# Tuning a nanobody's loops against beta-microseminoprotein

This site on eel beta-microseminoprotein poses a mixed chemical problem. Its strands and loops put acidic, basic and hydrophobic side chains close together, so a binder has to cover greasy surface without leaving a charge or a backbone hydrogen bond unsatisfied. Every structure and outcome here comes from a model's prediction, not from an experiment.

Target sequence: MGALAGATHCQDIVDKTWHAIGSTWRNSACQDCSCNGCCDGFSTPVSIPDDCMMEFDSKQCEYNVFKKADHTQSCVVLSAVGK

Starting nanobody: EVQLLESGGGLVQAGDSLRLSCAASGRTFLINGMGWFRQAPGKEREFVAAIRLRSGSTYYADSVKGRFTISRDNAKNTVYLQMNSLKPEDTAIYYCAARQLFVRGGYDKEENYLYWGQGTQVTVSS

Predicted starting complex, target first:
Amino acid sequence: MGALAGATHCQDIVDKTWHAIGSTWRNSACQDCSCNGCCDGFSTPVSIPDDCMMEFDSKQCEYNVFKKADHTQSCVVLSAVGK
Amino acid sequence: EVQLLESGGGLVQAGDSLRLSCAASGRTFLINGMGWFRQAPGKEREFVAAIRLRSGSTYYADSVKGRFTISRDNAKNTVYLQMNSLKPEDTAIYYCAARQLFVRGGYDKEENYLYWGQGTQVTVSS
């Protein structure tokens, strides 16, 4: 049995895990993947107000945007790229 | 922007079940979480349950754990609150709410929710 077109699985190069063709998964880099490729599984702010800062939560795979002066106060961001 | 429409409230007896629905419409790509809060007569509005729209992670108030289940139908932009084993103390106006993208902070804090529904009454008689 040689390697032929139509192999049954592909490998996620980030996690080195094997996945069936036709399946989807999320890897440890927070990417949404299929055997055809990966894309970011999160939205990224386009810009934020000068009095705000942003931080990526790798556990929840999302950015948070909050006031520099008080990290418990969220900031409104109306534009983003990504999923 | 984002509109939330609740349904499913009503009058039931203690021990009954009820399912609330909340449909989101408009610019729904701006929200990353939805939840339910409730306000009983003479009391402050309190957190009930919430769900992260992408991951499906759920959060519950201690008073409803094991009895209520929040779920989401991604295709319909709708969340559901299945309320089992209802008690008279569950009587309240139930509000659907949605979190905007990038909001920091707990899912149990009403200040972290920008969009709100009109509320639906749930009355549980003994």

Numbering is sequential along each chain, with no antibody scheme. Replaced residues always belong to the binder, and the partners they touch belong to the target. Each trial builds on the template, meaning the best design so far.

## Trial 1: Arg54→Lys/Val103→Thr

Arg54, in CDR2, lies against the target's like-charged Arg26 and hydrogen-bonds to the backbone of Gly41 and Lys83. Val103, in CDR3, grazes Asn64 and Ser74. The variant is predicted to roughly match the template, which stays. Lys54 keeps the Gly41 bond and rests against Lys83, while Thr103 makes the same light contacts as valine. Preserving charge and shape probably explains the tolerance.

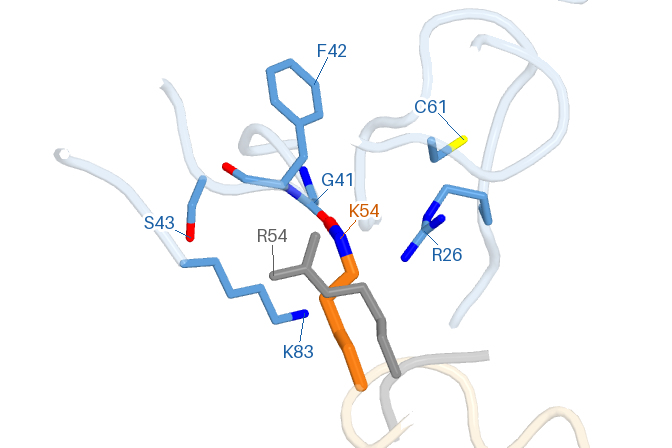
Arg54→Lys near the target's Arg26, Gly41 and Lys83, with the old side chain gray, the new one orange and target residues blue. In every panel, a dashed line is a polar contact in that particular model; a bond that most other predictions lack is treated as absent in the text.

## Trial 2: Asn32→Arg/Arg54→Lys/Ser55→Gly/Phe102→Leu

Arg54 changes again, along with Asn32 (CDR1) and Ser55 (CDR2), which skim the target's Glu62 and Gln60 respectively. Phe102, in CDR3, covers Ser43, Pro45, Tyr63, Val65, Val77 and Ala80, and pairs backbones with Val65. Engagement with the target likely fades sharply, and no reliable pose emerges. Losing so much ring contact is a plausible cause, though nothing isolates it.

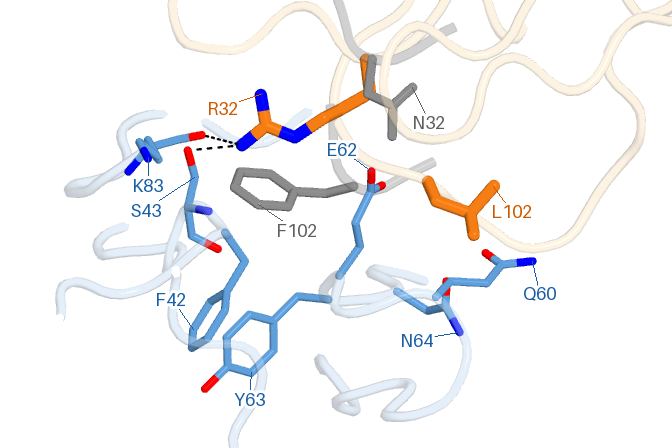
Phe102→Leu and Asn32→Arg near the target's Ser43, Glu62 and Tyr63.

## Trial 3: Arg52→Lys/Phe102→Gln

Arg52, in CDR2, hydrogen-bonds to the target's Gln60 and forms a salt bridge with Glu62, while Phe102 covers the hydrophobic patch. Predicted affinity is far lower, with no dependable pose. Glutamine may suit that patch poorly, or lysine may miss arginine's hydrogen-bond geometry.

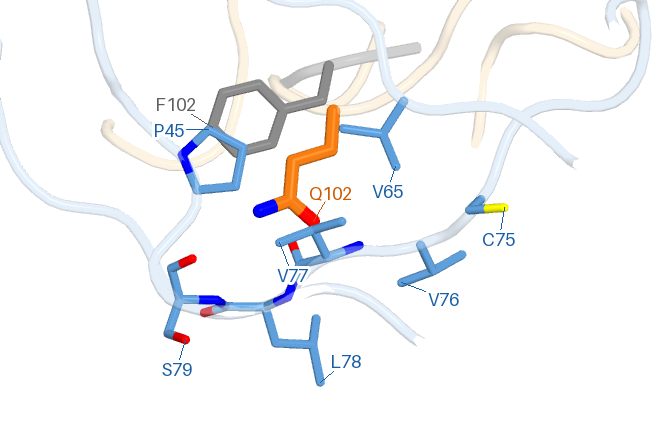
Phe102→Gln, overlaid on the template's pose, near the target's Pro45, Val65 and Val77.

## Trial 4: Arg52→Ser/Tyr107→Lys

Arg52 pairs with the target's Glu62, which Tyr107 in CDR3 only brushes. These replacements leave the predicted hold looser, and the pose uncertain. Serine cannot form the salt bridge, and a lysine nearby apparently does not compensate.

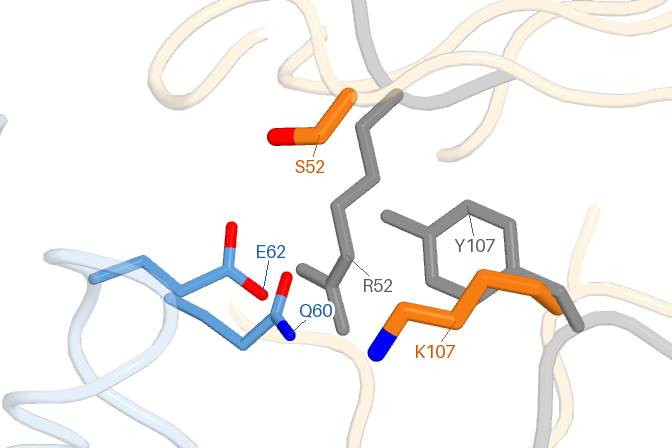
Arg52→Ser and Tyr107→Lys near the target's Gln60 and Glu62.

## Trial 5: Arg27→Tyr/Arg104→Lys

Arg27, in CDR1, has no lasting target contact. Arg104, in CDR3, forms a salt bridge with the target's Glu55, lies against Asn64, Phe66 and His71, and hydrogen-bonds with His71 and Ser74. The model says the interface stays about as strong, so the template stands. Tyr27 is equally uninvolved. Lys104 loses His71 but keeps the rest, suggesting that another long cation can serve here.

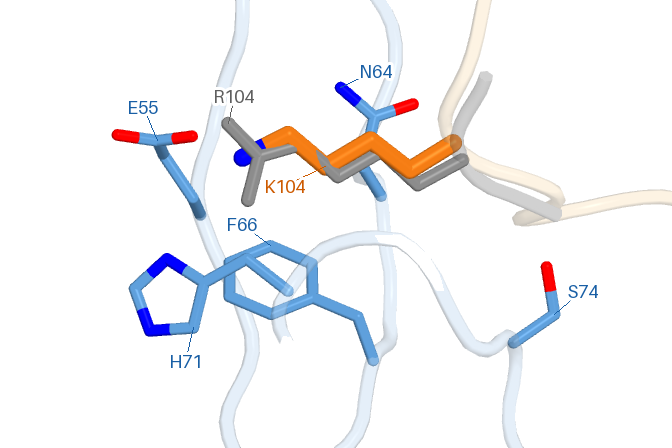
Arg104→Lys near the target's Glu55, Phe66 and His71.

## Trial 6: Phe102→Gly/Val103→Thr

Phe102 spreads across the target's hydrophobic patch, and Val103 lightly touches Asn64 and Ser74. The variant is predicted to outperform the template by a wide margin and replaces it.

The pose shifts, and Gly102 pairs backbones with the target's Cys75 instead of Val65. The binder's Phe29 reaches Ser43 and Ala80, and its Arg54 meets Cys61, although Arg104 loses the Glu55 salt bridge. Thr103 only grazes Ser74. Glycine's flexibility may let the loop reseat, but its effect is not isolated.

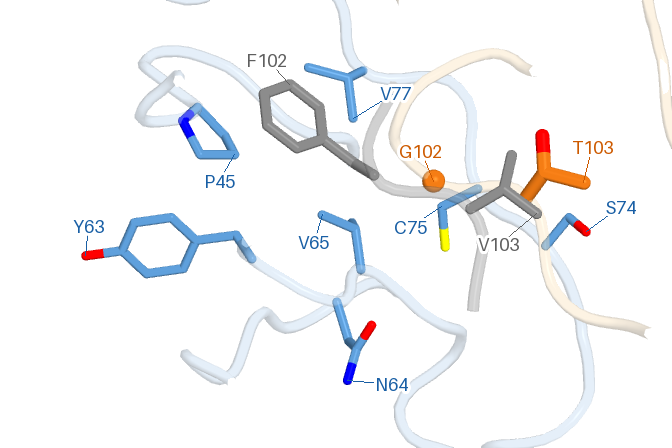
Phe102→Gly and Val103→Thr near the target's Val65, Ser74 and Cys75.

## Trial 7: Arg54→Leu/Leu101→Tyr

Arg54 now touches the target's Cys61 and hydrogen-bonds with Arg26 and Lys83. Leu101, in CDR3, rests on Val77. Engagement likely falls steeply, and the model cannot place the binder confidently. Leucine has no side-chain donor for the Lys83 backbone, and tyrosine might crowd this pose or bury its hydroxyl.

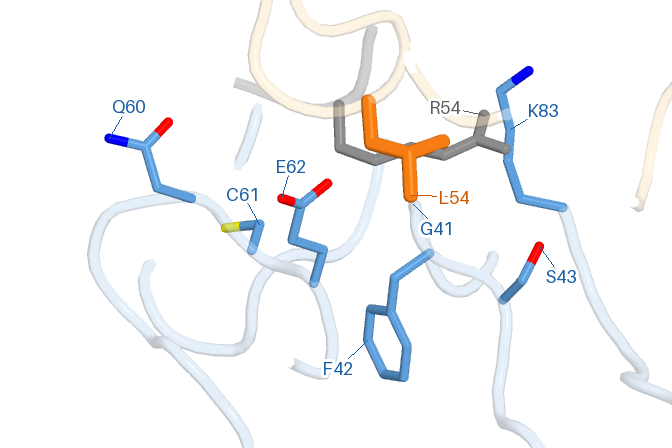
Arg54→Leu near the target's Gly41, Cys61 and Lys83.

## Trial 8: Gly102→Leu/Arg104→Ile

Gly102 pairs with the target's Cys75 backbone. Arg104 hydrogen-bonds with Asn64, His71 and Ser74 and lies along Phe66 and the Thr72–Ser74 loop. Computed affinity is much lower, with no settled pose. Isoleucine lacks arginine's reach and polar tip, and leucine may disturb the arrangement that glycine allows.

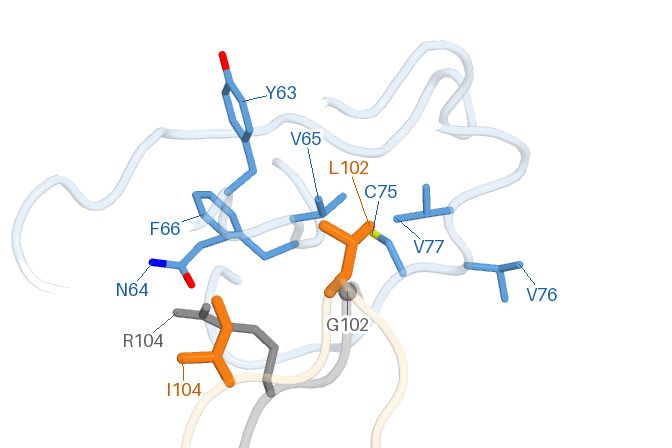
Gly102→Leu and Arg104→Ile, overlaid on the template's pose, near the target's Asn64, Phe66 and Cys75.

## Trial 9: Gly102→Ile/Arg104→Ile

The same positions change, with Gly102 starting at the target's Cys75 and Arg104 along the His71 loop. The modelled hold is far looser, again without a credible pose. Ile104 is common to both attempts and so is a suspect, but neither separates it from position 102.

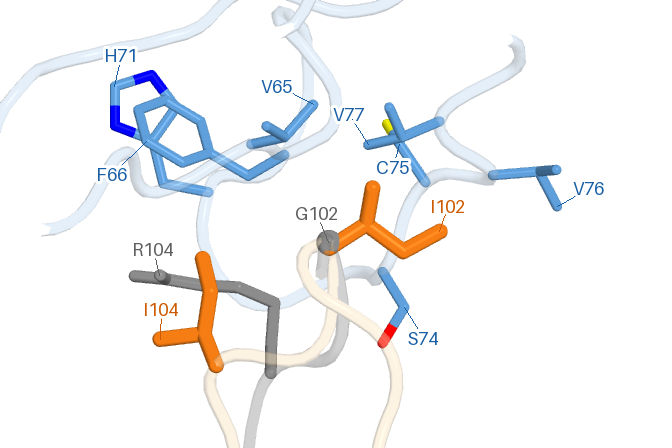
Gly102→Ile and Arg104→Ile, overlaid on the template's pose, near the target's Phe66, His71 and Cys75.

## Trial 10: Ser55→Pro/Arg104→Ile

Ser55 hydrogen-bonds to the target's Gln60 in this template, while Arg104 holds the His71 loop. The model says the interface weakens greatly. Pro55 trades Gln60 for Arg26, and Ile104 keeps Asn64, Phe66 and a backbone bond to Ser74 but releases His71 through Gln73. The binder's Phe29 also loses its contacts. New bonds, including a salt bridge from Arg54 to the target's Asp32, apparently cannot make up the difference.

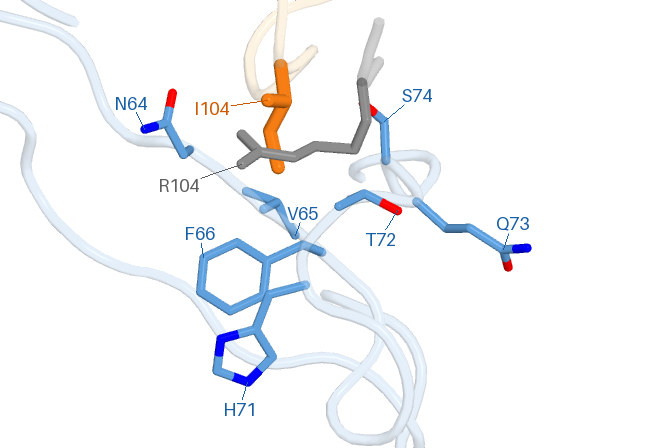
Arg104→Ile near the target's Asn64, Phe66 and His71.

## Trial 11: Phe29→Trp/Leu114→Ser

Phe29, in CDR1, rests on the target's Ala80 and bonds through its backbone to Ser43. Leu114, in CDR3, makes no persistent contact. The variant is predicted to outperform the template and takes its place. Trp29 keeps both contacts and adds a hydrogen bond to the Ala80 backbone, a natural job for an indole NH. That is the likelier explanation, since Ser114 stays off the target.

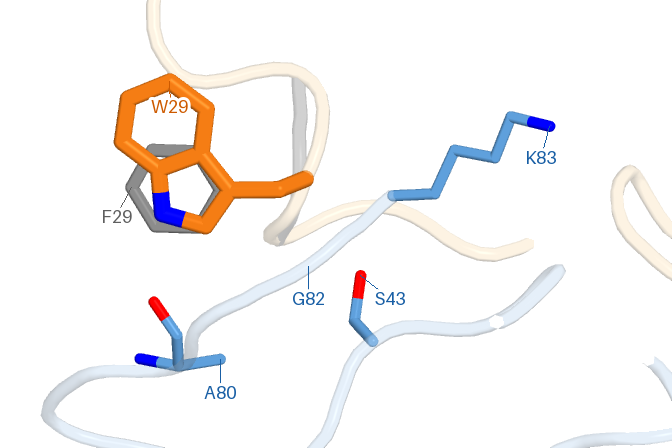
Phe29→Trp near the target's Ser43 and Ala80.

## Trial 12: Arg54→Ile/Arg104→Ser

Arg54 touches the target's Phe42 and Cys61 and hydrogen-bonds with Arg26, Ser43 and Lys83, while Arg104 spans Asn64 and the His71 loop. Engagement likely drops heavily. Ile54 keeps the packing and the Arg26 backbone bond but loses Ser43 and Lys83. Ser104 retains only Asn64 and Ser74. The binder's Gly102 switches from Cys75 to Val65, and Trp29 loses its Ala80 bond. Shorter, neutral side chains seem unable to maintain these polar networks.

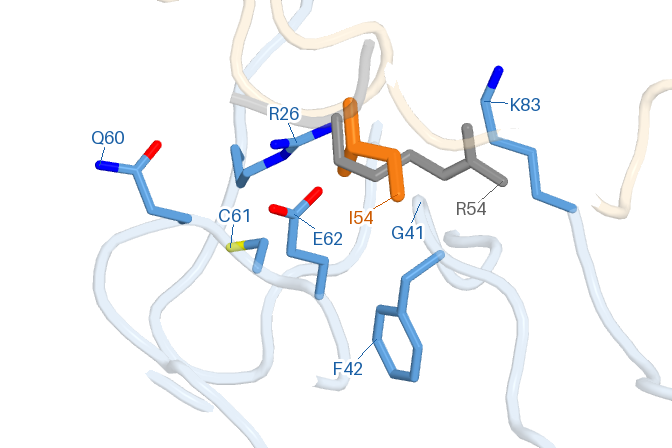
Arg54→Ile near the target's Phe42, Cys61 and Lys83.

## Trial 13: Trp29→Phe/Leu101→Phe/Gly102→Trp/Asp108→Tyr

Trp29 bonds with the target's Ser43 and Ala80, Leu101 touches Pro45 and Val77, and Gly102 pairs with Cys75. Asp108, in CDR3, has no stable contact. Predicted affinity is higher, and this becomes the template.

The pose shifts again. Phe101 covers the target's Ser43, Pro45, Tyr63, Val65 and Val77, much of the patch that Phe102 originally occupied, while Trp102 pairs backbones with Val65. Phe29 makes only glancing contact and Tyr108 nothing steady. The binder's Arg54 exchanges its Ser43 and Lys83 bonds for one to the Cys30 backbone. Better coverage of the patch may explain the gain, though no replacement can claim it alone.

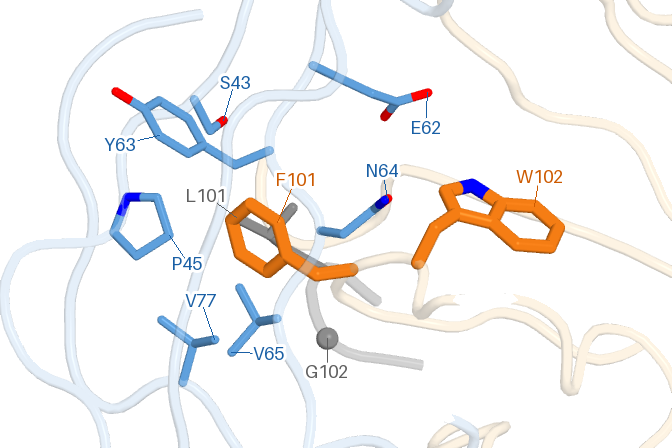
Leu101→Phe and Gly102→Trp near the target's Pro45, Tyr63, Val65 and Val77.

## Trial 14: Asn32→Asp/Tyr59→Met

Asn32 now hydrogen-bonds to the target's Lys83, and Tyr59, in CDR2, skims Gln60. The predicted hold becomes much looser. Asp32 loses Lys83 and sits near the target's Glu62, so repulsion is a reasonable inference. Met59 makes no lasting contact, and the binder's Gln100 and Phe101 lose links to Val77 and Tyr63 respectively.

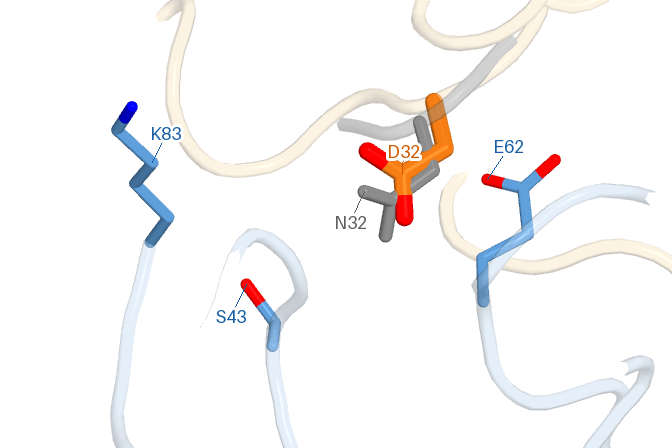
Asn32→Asp near the target's Glu62 and Lys83.

## Trial 15: Phe101→Leu/Thr103→Val

Phe101 covers the hydrophobic patch, and Thr103 now lies against the target's Phe66 and Thr72–Ser74. The model says the interface weakens severely, leaving no trustworthy pose. Both incoming residues served in earlier templates, so the loop containing Trp102 probably depends on the ring, the hydroxyl or both.

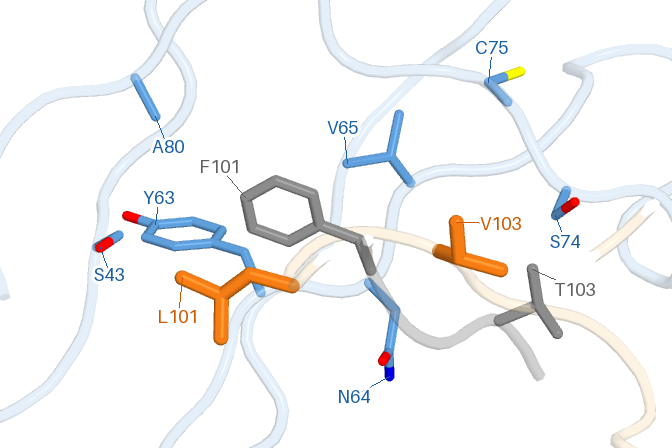
Phe101→Leu and Thr103→Val near the target's Tyr63, Val65 and Ser74.

## Trial 16: Asn32→Asp/Ser55→Gly

Asn32 and Ser55 hydrogen-bond to the target's Lys83 and Gln60 respectively. The variant is predicted to underperform the template badly, and its placement is unresolved. Asp32 may again be repelled by the target's Glu62, while glycine removes the hydroxyl facing Gln60.

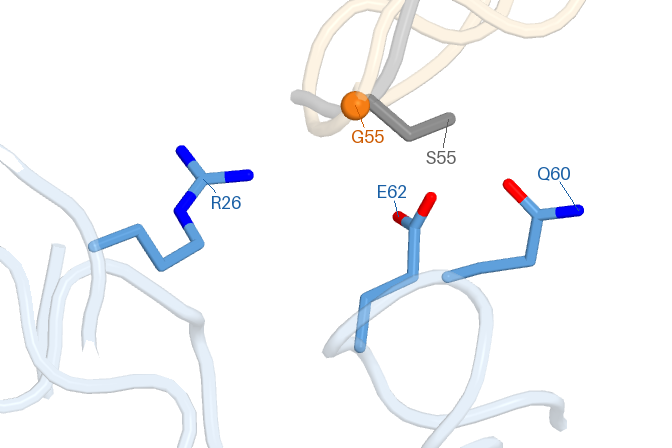
Ser55→Gly, overlaid on the template's pose, near the target's Arg26, Gln60 and Glu62.

## Trial 17: Arg52→Ser/Phe101→Ala

Arg52 pairs with the target's Glu62 and touches Gln60, while Phe101 lies over the patch around Val65. Engagement likely fades drastically, with no convincing pose. Removing a salt bridge and a broad hydrophobic contact together probably leaves too little anchoring.

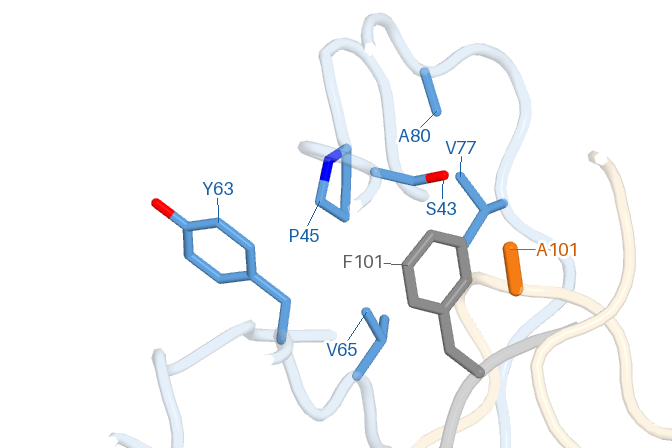
Phe101→Ala, overlaid on the template's pose, near the target's Pro45, Tyr63 and Val65.

## The resulting design

The best design comes from trial 13. It carries Leu101→Phe/Phe102→Trp/Val103→Thr/Asp108→Tyr/Leu114→Ser and is predicted to bind far better than the start, with a confidently modelled interface.

Final sequence: EVQLLESGGGLVQAGDSLRLSCAASGRTFLINGMGWFRQAPGKEREFVAAIRLRSGSTYYADSVKGRFTISRDNAKNTVYLQMNSLKPEDTAIYYCAARQFWTRGGYYKEENYSYWGQGTQVTVSS

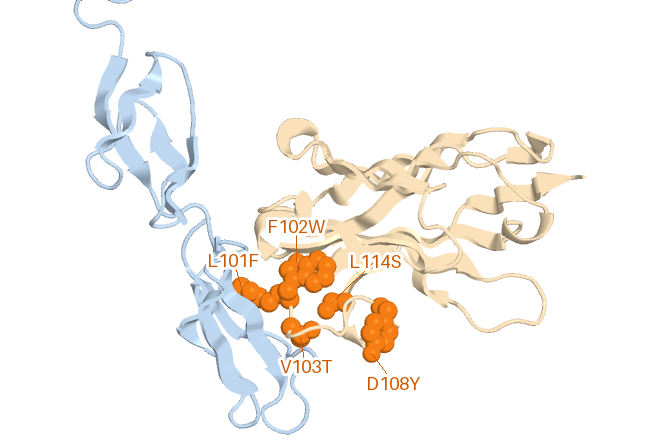
The final complex, with the target pale blue, the binder pale orange and side chains that differ from the start as orange spheres.

## What this target wants

The predictions favor Phe101 over the target's Pro45, Tyr63, Val65 and Val77, with backbone pairing from the next residue. Position 102 appears to depend on the pose: glycine and tryptophan each feature in gains. Thr103 and a long cation at 104 then meet the target's Phe66 and neighbouring loop, with Arg104 reaching Glu55. The binder's Lys109 adds a salt bridge to Asp70, and its Asn112 bonds with Thr72 and Ser74.

On the other side, the predictions favor Arg52 against the target's Glu62, Ser55 beside Gln60 and neutral Asn32 by Lys83. Position 54 suits a long cationic donor, which in the final design reaches the target's Asp32 and several backbone carbonyls.

They disfavor a charge at binder position 32, shorter neutral residues at 52, 54 or 104, leucine, isoleucine or glutamine at 102, and shrinking Phe101 in the final loop. All of these come from combined replacements, so each individual preference remains an inference.